User: The target is the histidine-containing phosphotransfer protein from Myrtoideae.

Target sequence: MMDLINSFLRDGDNSMRDLADLLNARNVDFTKVTTAAHLIKGGGNSLGGCRVVAAARALINASFDQDKLRCETSHEWVVNEYYHFRDILRTLYQMERAVINNESRRRG

Starting nanobody, numbered sequentially along the chain: QVQLQESGGGLEQPGGSLRLSCATSGVGFIILLSGWYRQAPGKQRELVATFNIGGYARYADFVEGRFTISRDNAKNTVYLQMNGLRPEDTAVYYCHAGVLDLVSLEPEFYWGQGTQVTVSS

Predicted structure:
Amino acid sequence: MMDLINSFLRDGDNSMRDLADLLNARNVDFTKVTTAAHLIKGGGNSLGGCRVVAAARALINASFDQDKLRCETSHEWVVNEYYHFRDILRTLYQMERAVINNESRRRG
Amino acid sequence: QVQLQESGGGLEQPGGSLRLSCATSGVGFIILLSGWYRQAPGKQRELVATFNIGGYARYADFVEGRFTISRDNAKNTVYLQMNGLRPEDTAVYYCHAGVLDLVSLEPEFYWGQGTQVTVSS
């Protein structure tokens, strides 16, 4: 679980930067938009982030249709849901690290 | 269920100013992205400015610092302050909103009817 959270947060943070750059380009590379959105959708499914999955699916559909306007709106939805979910996951990670540290201080 | 109403267009002199307004009405949504687009006769509709849910504005290169997009969240109204108007700014200006329907959790897209901006040559 903690390894999945770390991997998702790393990939998600990178995907947020990549999506912003891709959608700011004069000519949008929709294949790369789809790839970035799929990483978010897959990680969201694995970690139970239903809202971020819904937003990522909307972006994938907009990208499949090569509809830049829908991609821009769906991207904003992904960004909002990703950072909200990221805060939840960071909280879970910090709580788990605190439990592990208490067990280590007890020296089993 | 969402409706966009533009206002504030008109005739102006070069170097003059206009303020466009776009009021959004309806319930059960949040605005994810607001934008202003323009279309001159015989030309393609082009982006002028966007304003995202986080409050960040983006502008097309041709704006060159002359226009400012802003939002009054209490009134669900987006503005485009247009200064330093030029004859090439003559176009129909459209507001656009990408929204999230809070019931269906699906994005929806709306355009206003357009408001004419004419800058005399």
């Amino acid at each position: 679980m903690m390894d999945l959270i770390n991997s998702f947060l790393r990939d998600g943070d990178n995907s947020m930067r990549d999506l912003a750059d891709l959608l700011n380009a004069r000519n949008v590379d929709f294949t790369k938009v789809t790839t970035a959105a799929h990483l978010i959708k897959g990680g969201g499914n694995s970690l139970g982030g239903c809202r971020v999955v819904a937003a990522a699916r909307a972006l994938i559909n907009a990208s499949f249709d090569q509809d830049k306007l829908r991609c821009e709106t769906s991207h904003e939805w992904v960004v909002n849901e990703y950072y909200h979910f990221r805060d939840i996951l960071r909280t879970l990670y910090q709580m788990e690290r605190a439990v592990i540290n208490n067990e280590s201080r007890r020296r089993g | 269920q969402v409706q966009l109403q533009e206002s504030g267009g008109g005739l102006e002199q070069p170097g003059g100013s206009l303020r466009l307004s776009c009021a959004t009405s309806g319930v059960g949504f949040i605005i994810l992205l607001s934008g202003w687009y323009r279309q001159a006769p015989g030309k393609q509709r082009e982006l002028v400015a966007t304003f995202n849910i986080g409050g960040y504005a983006r502008y097309a290169d041709f704006v060159e610092g002359r226009f400012t997009i802003s939002r009054d969240n209490a009134k669900n109204t987006v503005y485009l302050q247009m200064n330093g108007l030029r004859p090439e700014d003559t176009a129909v200006y459209y507001c656009h909103a990408g929204v999230l329907d809070l019931v269906s959790l699906e994005p929806e897209f709306y355009w206003g009817q357009g408001t004419q901006v004419t800058v005399s040559s």

All structures and effects on binding here are computed predictions, not measurements.

What does p.Leu105Asp do in the nanobody's CDR3?

Advisor: It is predicted to weaken binding. Leu105 grazes the target's Trp77, and with aspartate no reliable binding pose emerges. A carboxylate may be poorly suited to these aromatic surroundings. The starting sequence remains the working design.

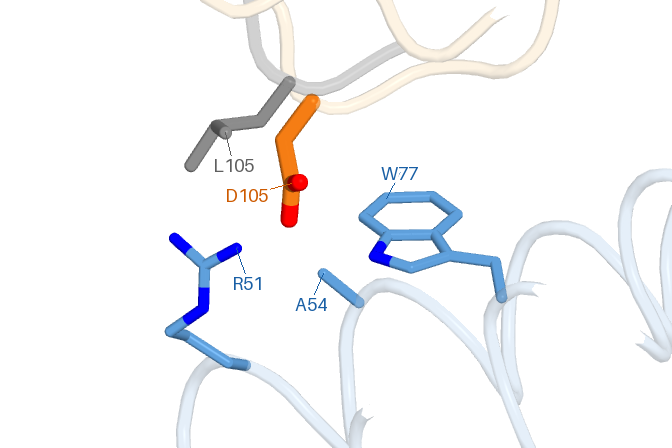
p.Leu105Asp overlaid on the earlier pose near target Arg51, Ala54 and Trp77, with the old side chain gray, the new one orange and target residues blue. The close-ups each come from a single predicted structure, whose polar contacts are dashed; the text follows the consensus of the predictions, so the two can differ.

User: What about p.Pro107Ile, also in CDR3?

Advisor: This candidate underperforms in silico and is dropped. Pro107 rests against the target's Ala58 and Trp77, whereas the isoleucine version cannot be placed with confidence. A larger hydrocarbon side chain may fit this spot poorly.

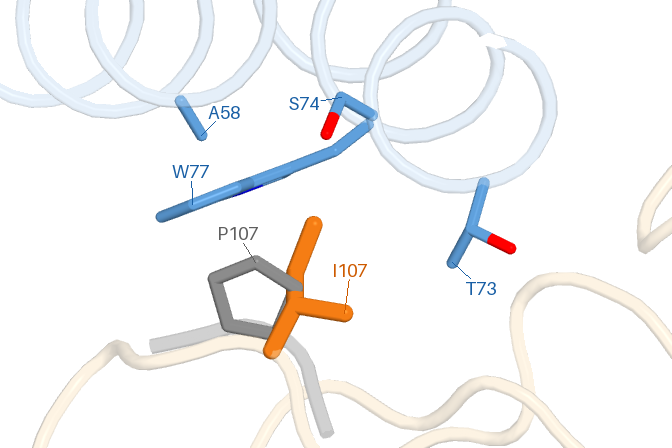
p.Pro107Ile with target Ala58, Thr73, Ser74 and Trp77.

User: And p.Phe109Ser in the same loop?

Advisor: It is expected to enhance affinity greatly, and this becomes the working design. Phe109 lies against the target's Arg70 and Thr73, while serine only brushes Leu69. The binder's His96 replaces its Tyr37 against target Leu69, and its Pro107 now reaches target Ser74. Removing the bulky ring plausibly lets the loop settle closer to the helical surface.

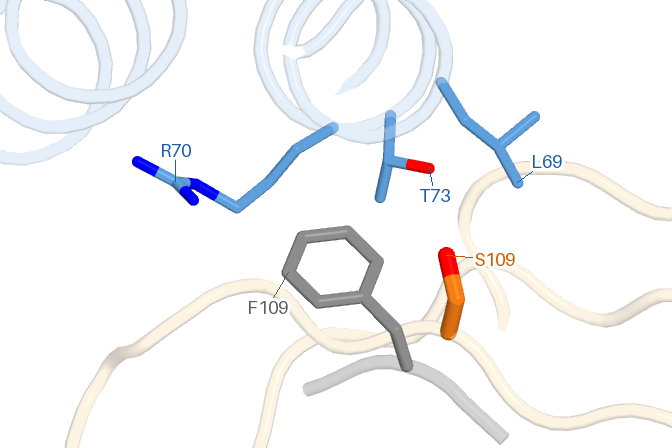
p.Phe109Ser with target Leu69, Arg70 and Thr73.

User: How does p.Ile53Leu in CDR2 fare?

Advisor: Predicted binding is essentially unchanged. Isoleucine skims the target's Asn80 and leucine meets it more fully, but the closer contact brings no evident benefit. Ile53 stays.

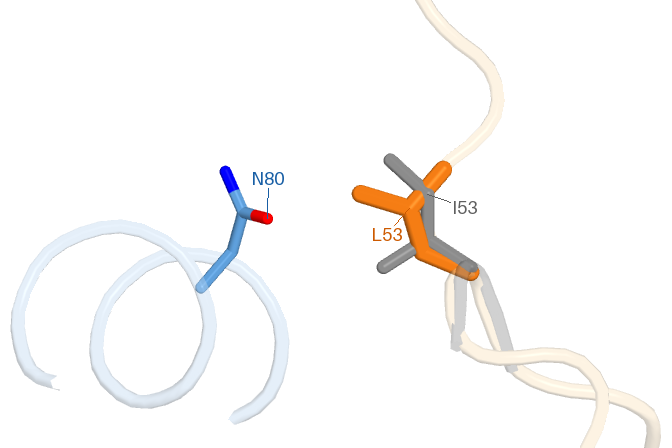
p.Ile53Leu with target Asn80.

User: What happens with p.Arg58Tyr in CDR2 plus p.Gly98Asn in CDR3?

Advisor: The pair is predicted to weaken binding sharply and is discarded. In the working design, Arg58 hydrogen-bonds to the target's Asn24, and Gly98 lightly touches its Thr73. The candidate has no dependable pose. Losing the hydrogen bond or crowding the glycine site could each contribute, but this pair cannot separate them.

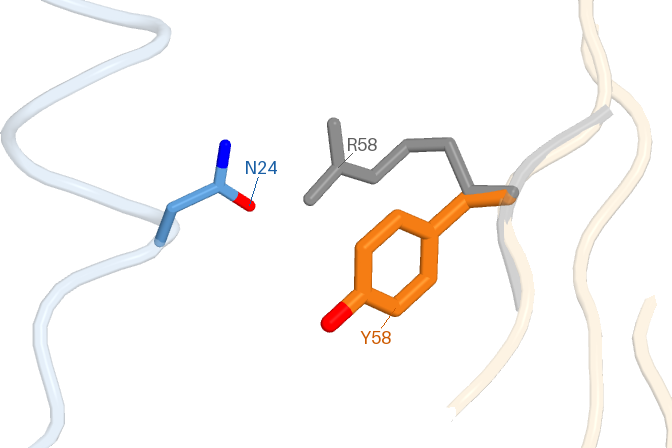
p.Arg58Tyr overlaid on the earlier pose near target Asn24.

User: And p.Gly98Ser with p.Pro107Ala?

Advisor: This is a much poorer predicted binder, so neither mutation is kept. Gly98 sits beside the target's Thr73, and Pro107 now nestles among its Ala58, Thr73, Ser74 and Trp77. Serine adds bulk at one site while alanine removes contact surface at the other. No convincing complex forms, and either change might be responsible.

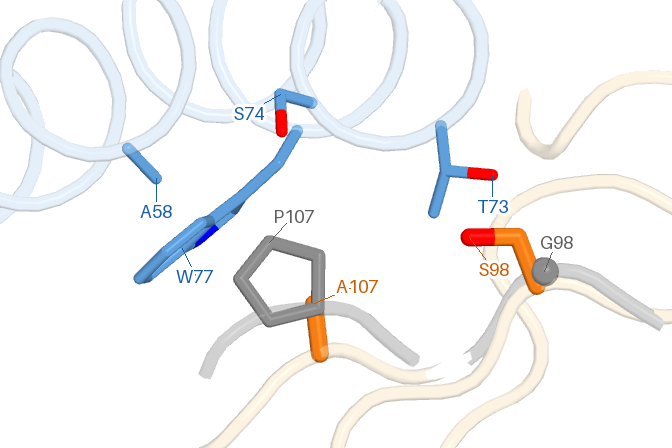
p.Gly98Ser and p.Pro107Ala overlaid on the earlier pose near target Ala58, Thr73, Ser74 and Trp77.

User: What does p.Leu33His do in CDR1?

Advisor: It is expected to reduce affinity substantially. Leu33 leans on the target's Glu72 and Glu76, and with histidine the pose becomes uncertain. Although these neighbors are acidic, their side chains have hydrocarbon stems, which may suit an aliphatic partner better than a polar ring. Leucine is retained.

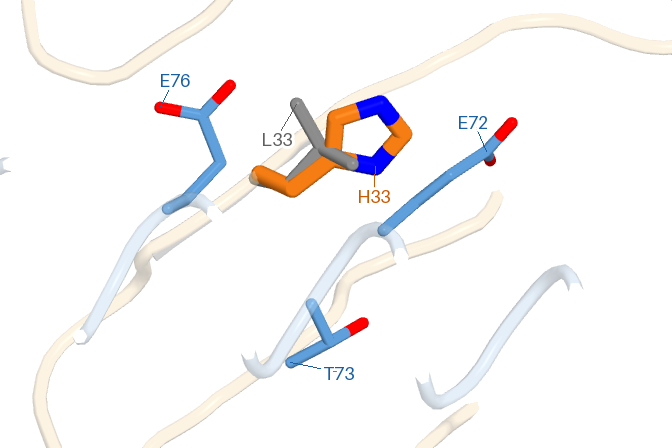
p.Leu33His with target Glu72, Thr73 and Glu76.

User: And p.Leu33Ile?

Advisor: It performs about equally in silico. Isoleucine keeps the contact with the target's Glu76 and trades Glu72 for Thr73. The site appears to accept either aliphatic shape, and the working design keeps Leu33.

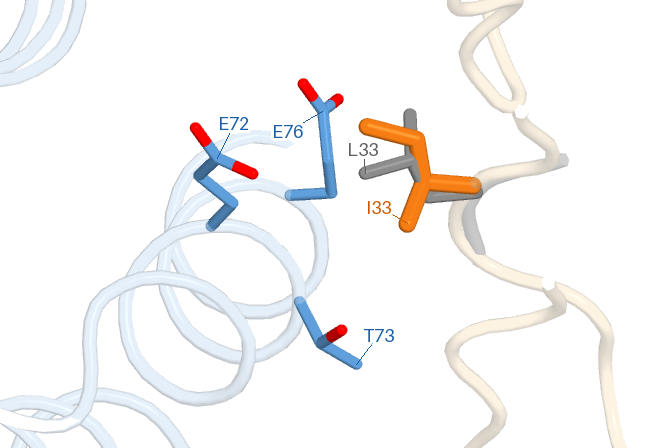
p.Leu33Ile with target Glu72, Thr73 and Glu76.

User: What about p.Arg58Phe?

Advisor: Binding is predicted to weaken, so Arg58 stays. Phenylalanine rests against the target's Asn24 but cannot make arginine's hydrogen bond, and the binder's His96 loses touch with target Leu69. An exposed amide probably prefers a hydrogen-bonding partner like arginine to a nonpolar ring.

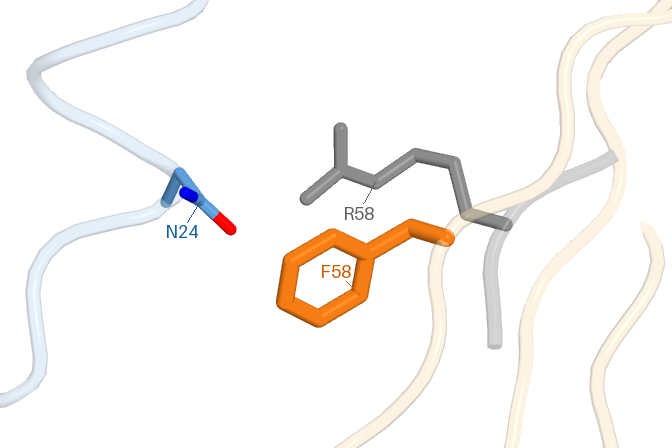
p.Arg58Phe with target Asn24.

User: How do p.Glu106Gly and p.Pro107Leu fare together in CDR3?

Advisor: They underperform badly in silico and are set aside. Neither glutamate nor glycine at 106 holds a lasting contact with the target. Leu107 preserves proline's contacts with target Thr73, Ser74 and Trp77 but loses Ala58. That hardly explains so large a drop. Added loop flexibility could matter, though neither mutation is isolated.

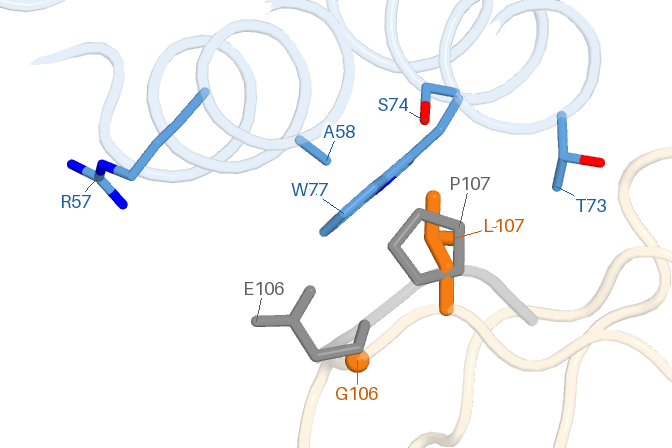
p.Glu106Gly and p.Pro107Leu with target Arg57, Ala58, Thr73, Ser74 and Trp77.

User: What does p.Gly98Ser do alone?

Advisor: It is predicted to weaken binding severely and is not kept. Glycine's light touch on the target's Thr73 gives way to an unresolved pose. There may be no room for a side chain, or the loop may need glycine's backbone freedom. This mutation could account for the earlier decline with p.Pro107Ala, leaving alanine's own effect unknown.

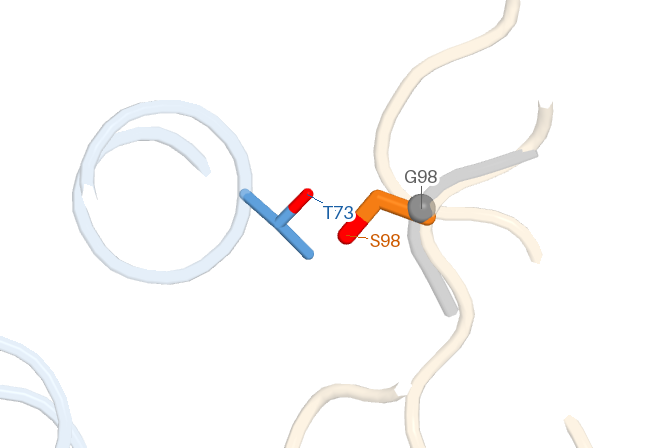
p.Gly98Ser overlaid on the earlier pose near target Thr73.

User: And p.Asn52Arg in CDR2 with p.Leu100Ile in CDR3?

Advisor: The result is a poorer predicted binder, and the working design stands. Asn52 hydrogen-bonds to the target's Glu76, while arginine forms salt bridges with Glu72 and Glu76. Ile100, like leucine, contacts target Trp77. However, the binder's Leu33 loses target Glu76, and its Pro107 loses target Ser74 and Trp77. The charge pairing seems not to repay that disturbed fit, whichever mutation causes it.

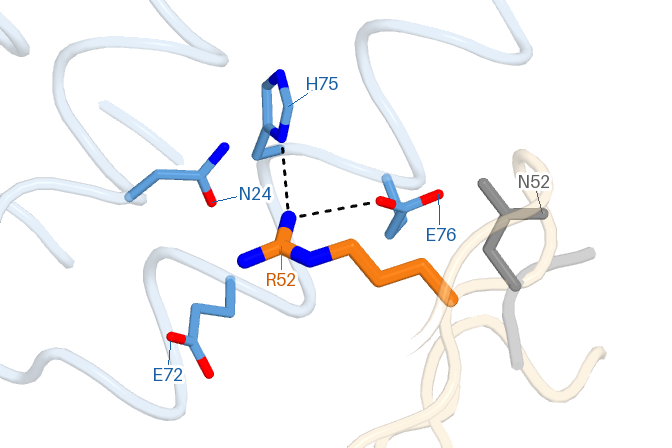
p.Asn52Arg with target Asn24, Glu72, His75 and Glu76.

User: What about p.Leu32Trp in CDR1 with p.Leu100Lys?

Advisor: Together they are expected to reduce affinity markedly, and both leucines stay. Each leucine lies against the target's Trp77, with Leu32 also meeting Thr73. The candidate yields no trustworthy pose. A large ring and a new charge could each disrupt this hydrophobic cluster, but their effects are not separable here.

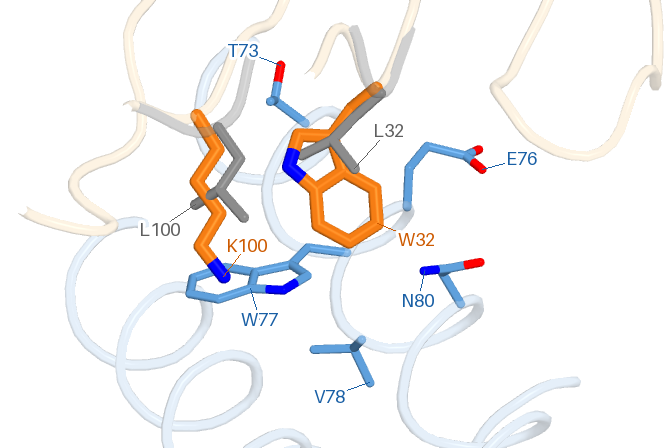
p.Leu32Trp and p.Leu100Lys overlaid on the earlier pose near target Thr73, Glu76, Trp77 and Asn80.

User: How about p.Glu106Asp with p.Ser109Gln?

Advisor: Predicted affinity stays about level, so the pair is not adopted. Position 106 still has no stable partner on the target. Compared with serine, Gln109 sits more firmly against target Leu69 and adds a hydrogen bond to Thr73. A longer polar side chain appears tolerated, although these contacts bring the pair no net gain.

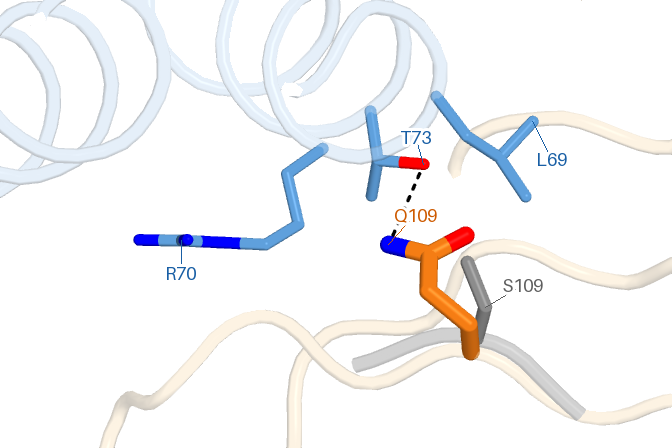
p.Ser109Gln with target Leu69, Arg70 and Thr73.

User: What does p.Pro107Thr do?

Advisor: It is predicted to strengthen binding and joins the working design. Threonine gives up proline's contacts with the target's Ala58 and Trp77 but stays against Thr73 and Ser74. It hydrogen-bonds to Ser74 and makes a backbone hydrogen bond with Arg70, while the binder's Glu106 gains a hydrogen bond to target Asn61. A compact side chain with a hydroxyl probably suits this partly polar patch, offering something isoleucine and leucine lack.

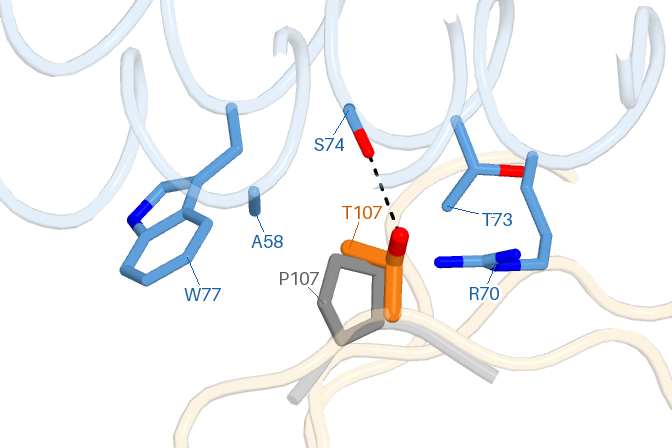
p.Pro107Thr with target Ala58, Arg70, Thr73, Ser74 and Trp77.

User: And p.Leu105Asp on this background?

Advisor: It underperforms heavily in silico and is left out. Leu105 now brushes the target's Ala58 as well as Trp77, and aspartate again leaves the pose undetermined. Even light contact with these nonpolar residues may make a negative charge costly.

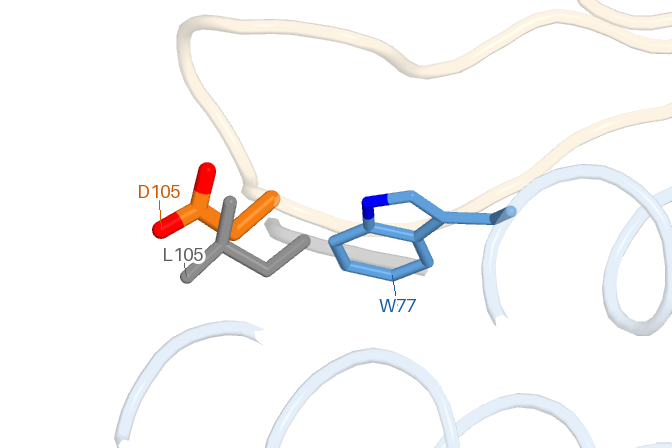
p.Leu105Asp overlaid on the earlier pose near target Trp77.

User: What about p.Leu32Tyr?

Advisor: This candidate is a far poorer predicted binder, so Leu32 remains. Leucine fits against the target's Thr73 and Trp77, whereas tyrosine produces no credible arrangement. The space is probably too tight for an aromatic ring, consistent with the earlier candidate carrying tryptophan here.

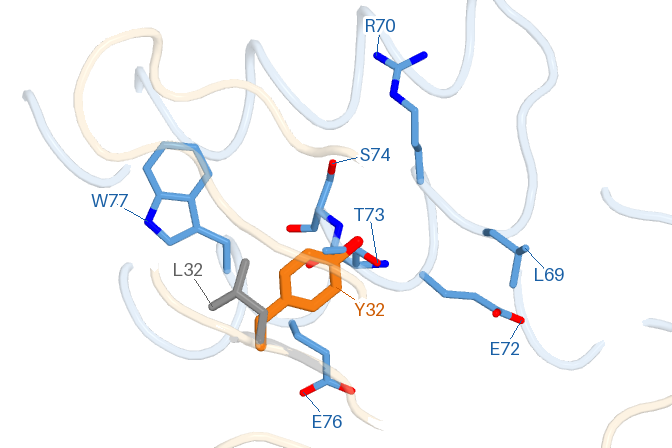
p.Leu32Tyr overlaid on the earlier pose near target Glu72, Thr73, Glu76 and Trp77.

User: How do p.Val99Ile and p.Ser109Asp fare together in CDR3?

Advisor: They are expected to enhance affinity, and both enter the working design. Ile99, like valine, only skims the target's Thr73. Where serine grazes target Leu69 and Arg70, Asp109 rests on Leu69 and hydrogen-bonds to Thr73 and the backbone of Arg70, although it also approaches the like-charged Asp67. The binder's Thr107 gains contact with target Trp77 but loses its backbone bond to Arg70, and the bond from binder Glu106 to target Asn61 disappears. Aspartate's hydrogen bonds may outweigh these costs, but neither mutation can be credited alone.

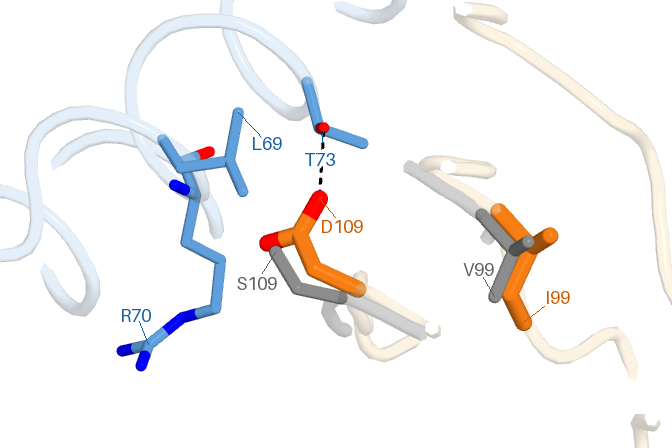
p.Val99Ile and p.Ser109Asp with target Leu69, Arg70 and Thr73.

User: Which design is best overall, and what does this target want from a binder?

Advisor: The best carries p.Val99Ile, p.Pro107Thr and p.Phe109Asp relative to the start. It is a far better predicted binder, with a confidently modelled interface.

Final sequence: QVQLQESGGGLEQPGGSLRLSCATSGVGFIILLSGWYRQAPGKQRELVATFNIGGYARYADFVEGRFTISRDNAKNTVYLQMNGLRPEDTAVYYCHAGILDLVSLETEDYWGQGTQVTVSS

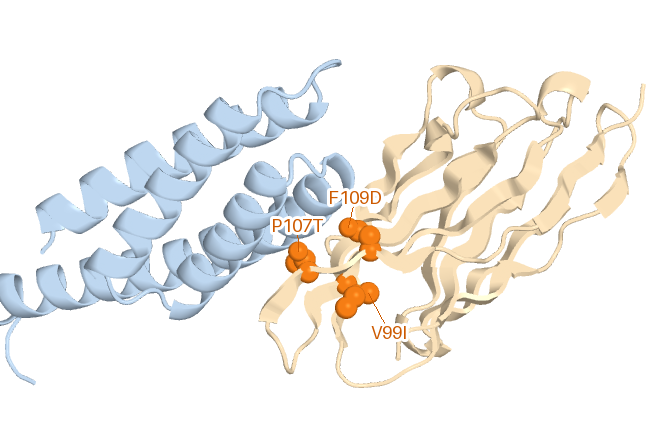
The final complex, with the target pale blue, the binder pale orange and side chains that differ from the start as orange spheres.

The predictions favor a close fit along the target's helical surface from Leu69 to Trp77. On the binder, they favor leucines at 32 and 100 against target Trp77, and leucine or isoleucine at 33 beside target Glu76, to which binder Asn52 hydrogen-bonds. The binder's His96 and framework Trp111 cover target Leu69, and its Leu105 makes a backbone hydrogen bond with target Arg57.

The gains come with compact polar side chains in CDR3: threonine at 107, bonding to target Ser74, and serine or aspartate at 109, near target Leu69 and Thr73. Glycine is preferred at binder position 98. So is arginine at 58, although its bond to target Asn24 is not among the final contacts.

The predictions argue against aromatic rings at binder positions 32, 33, 58 and 109, aspartate at 105, and larger aliphatic side chains at 107. Added contacts, even salt bridges, appear worthwhile only when the surrounding fit survives.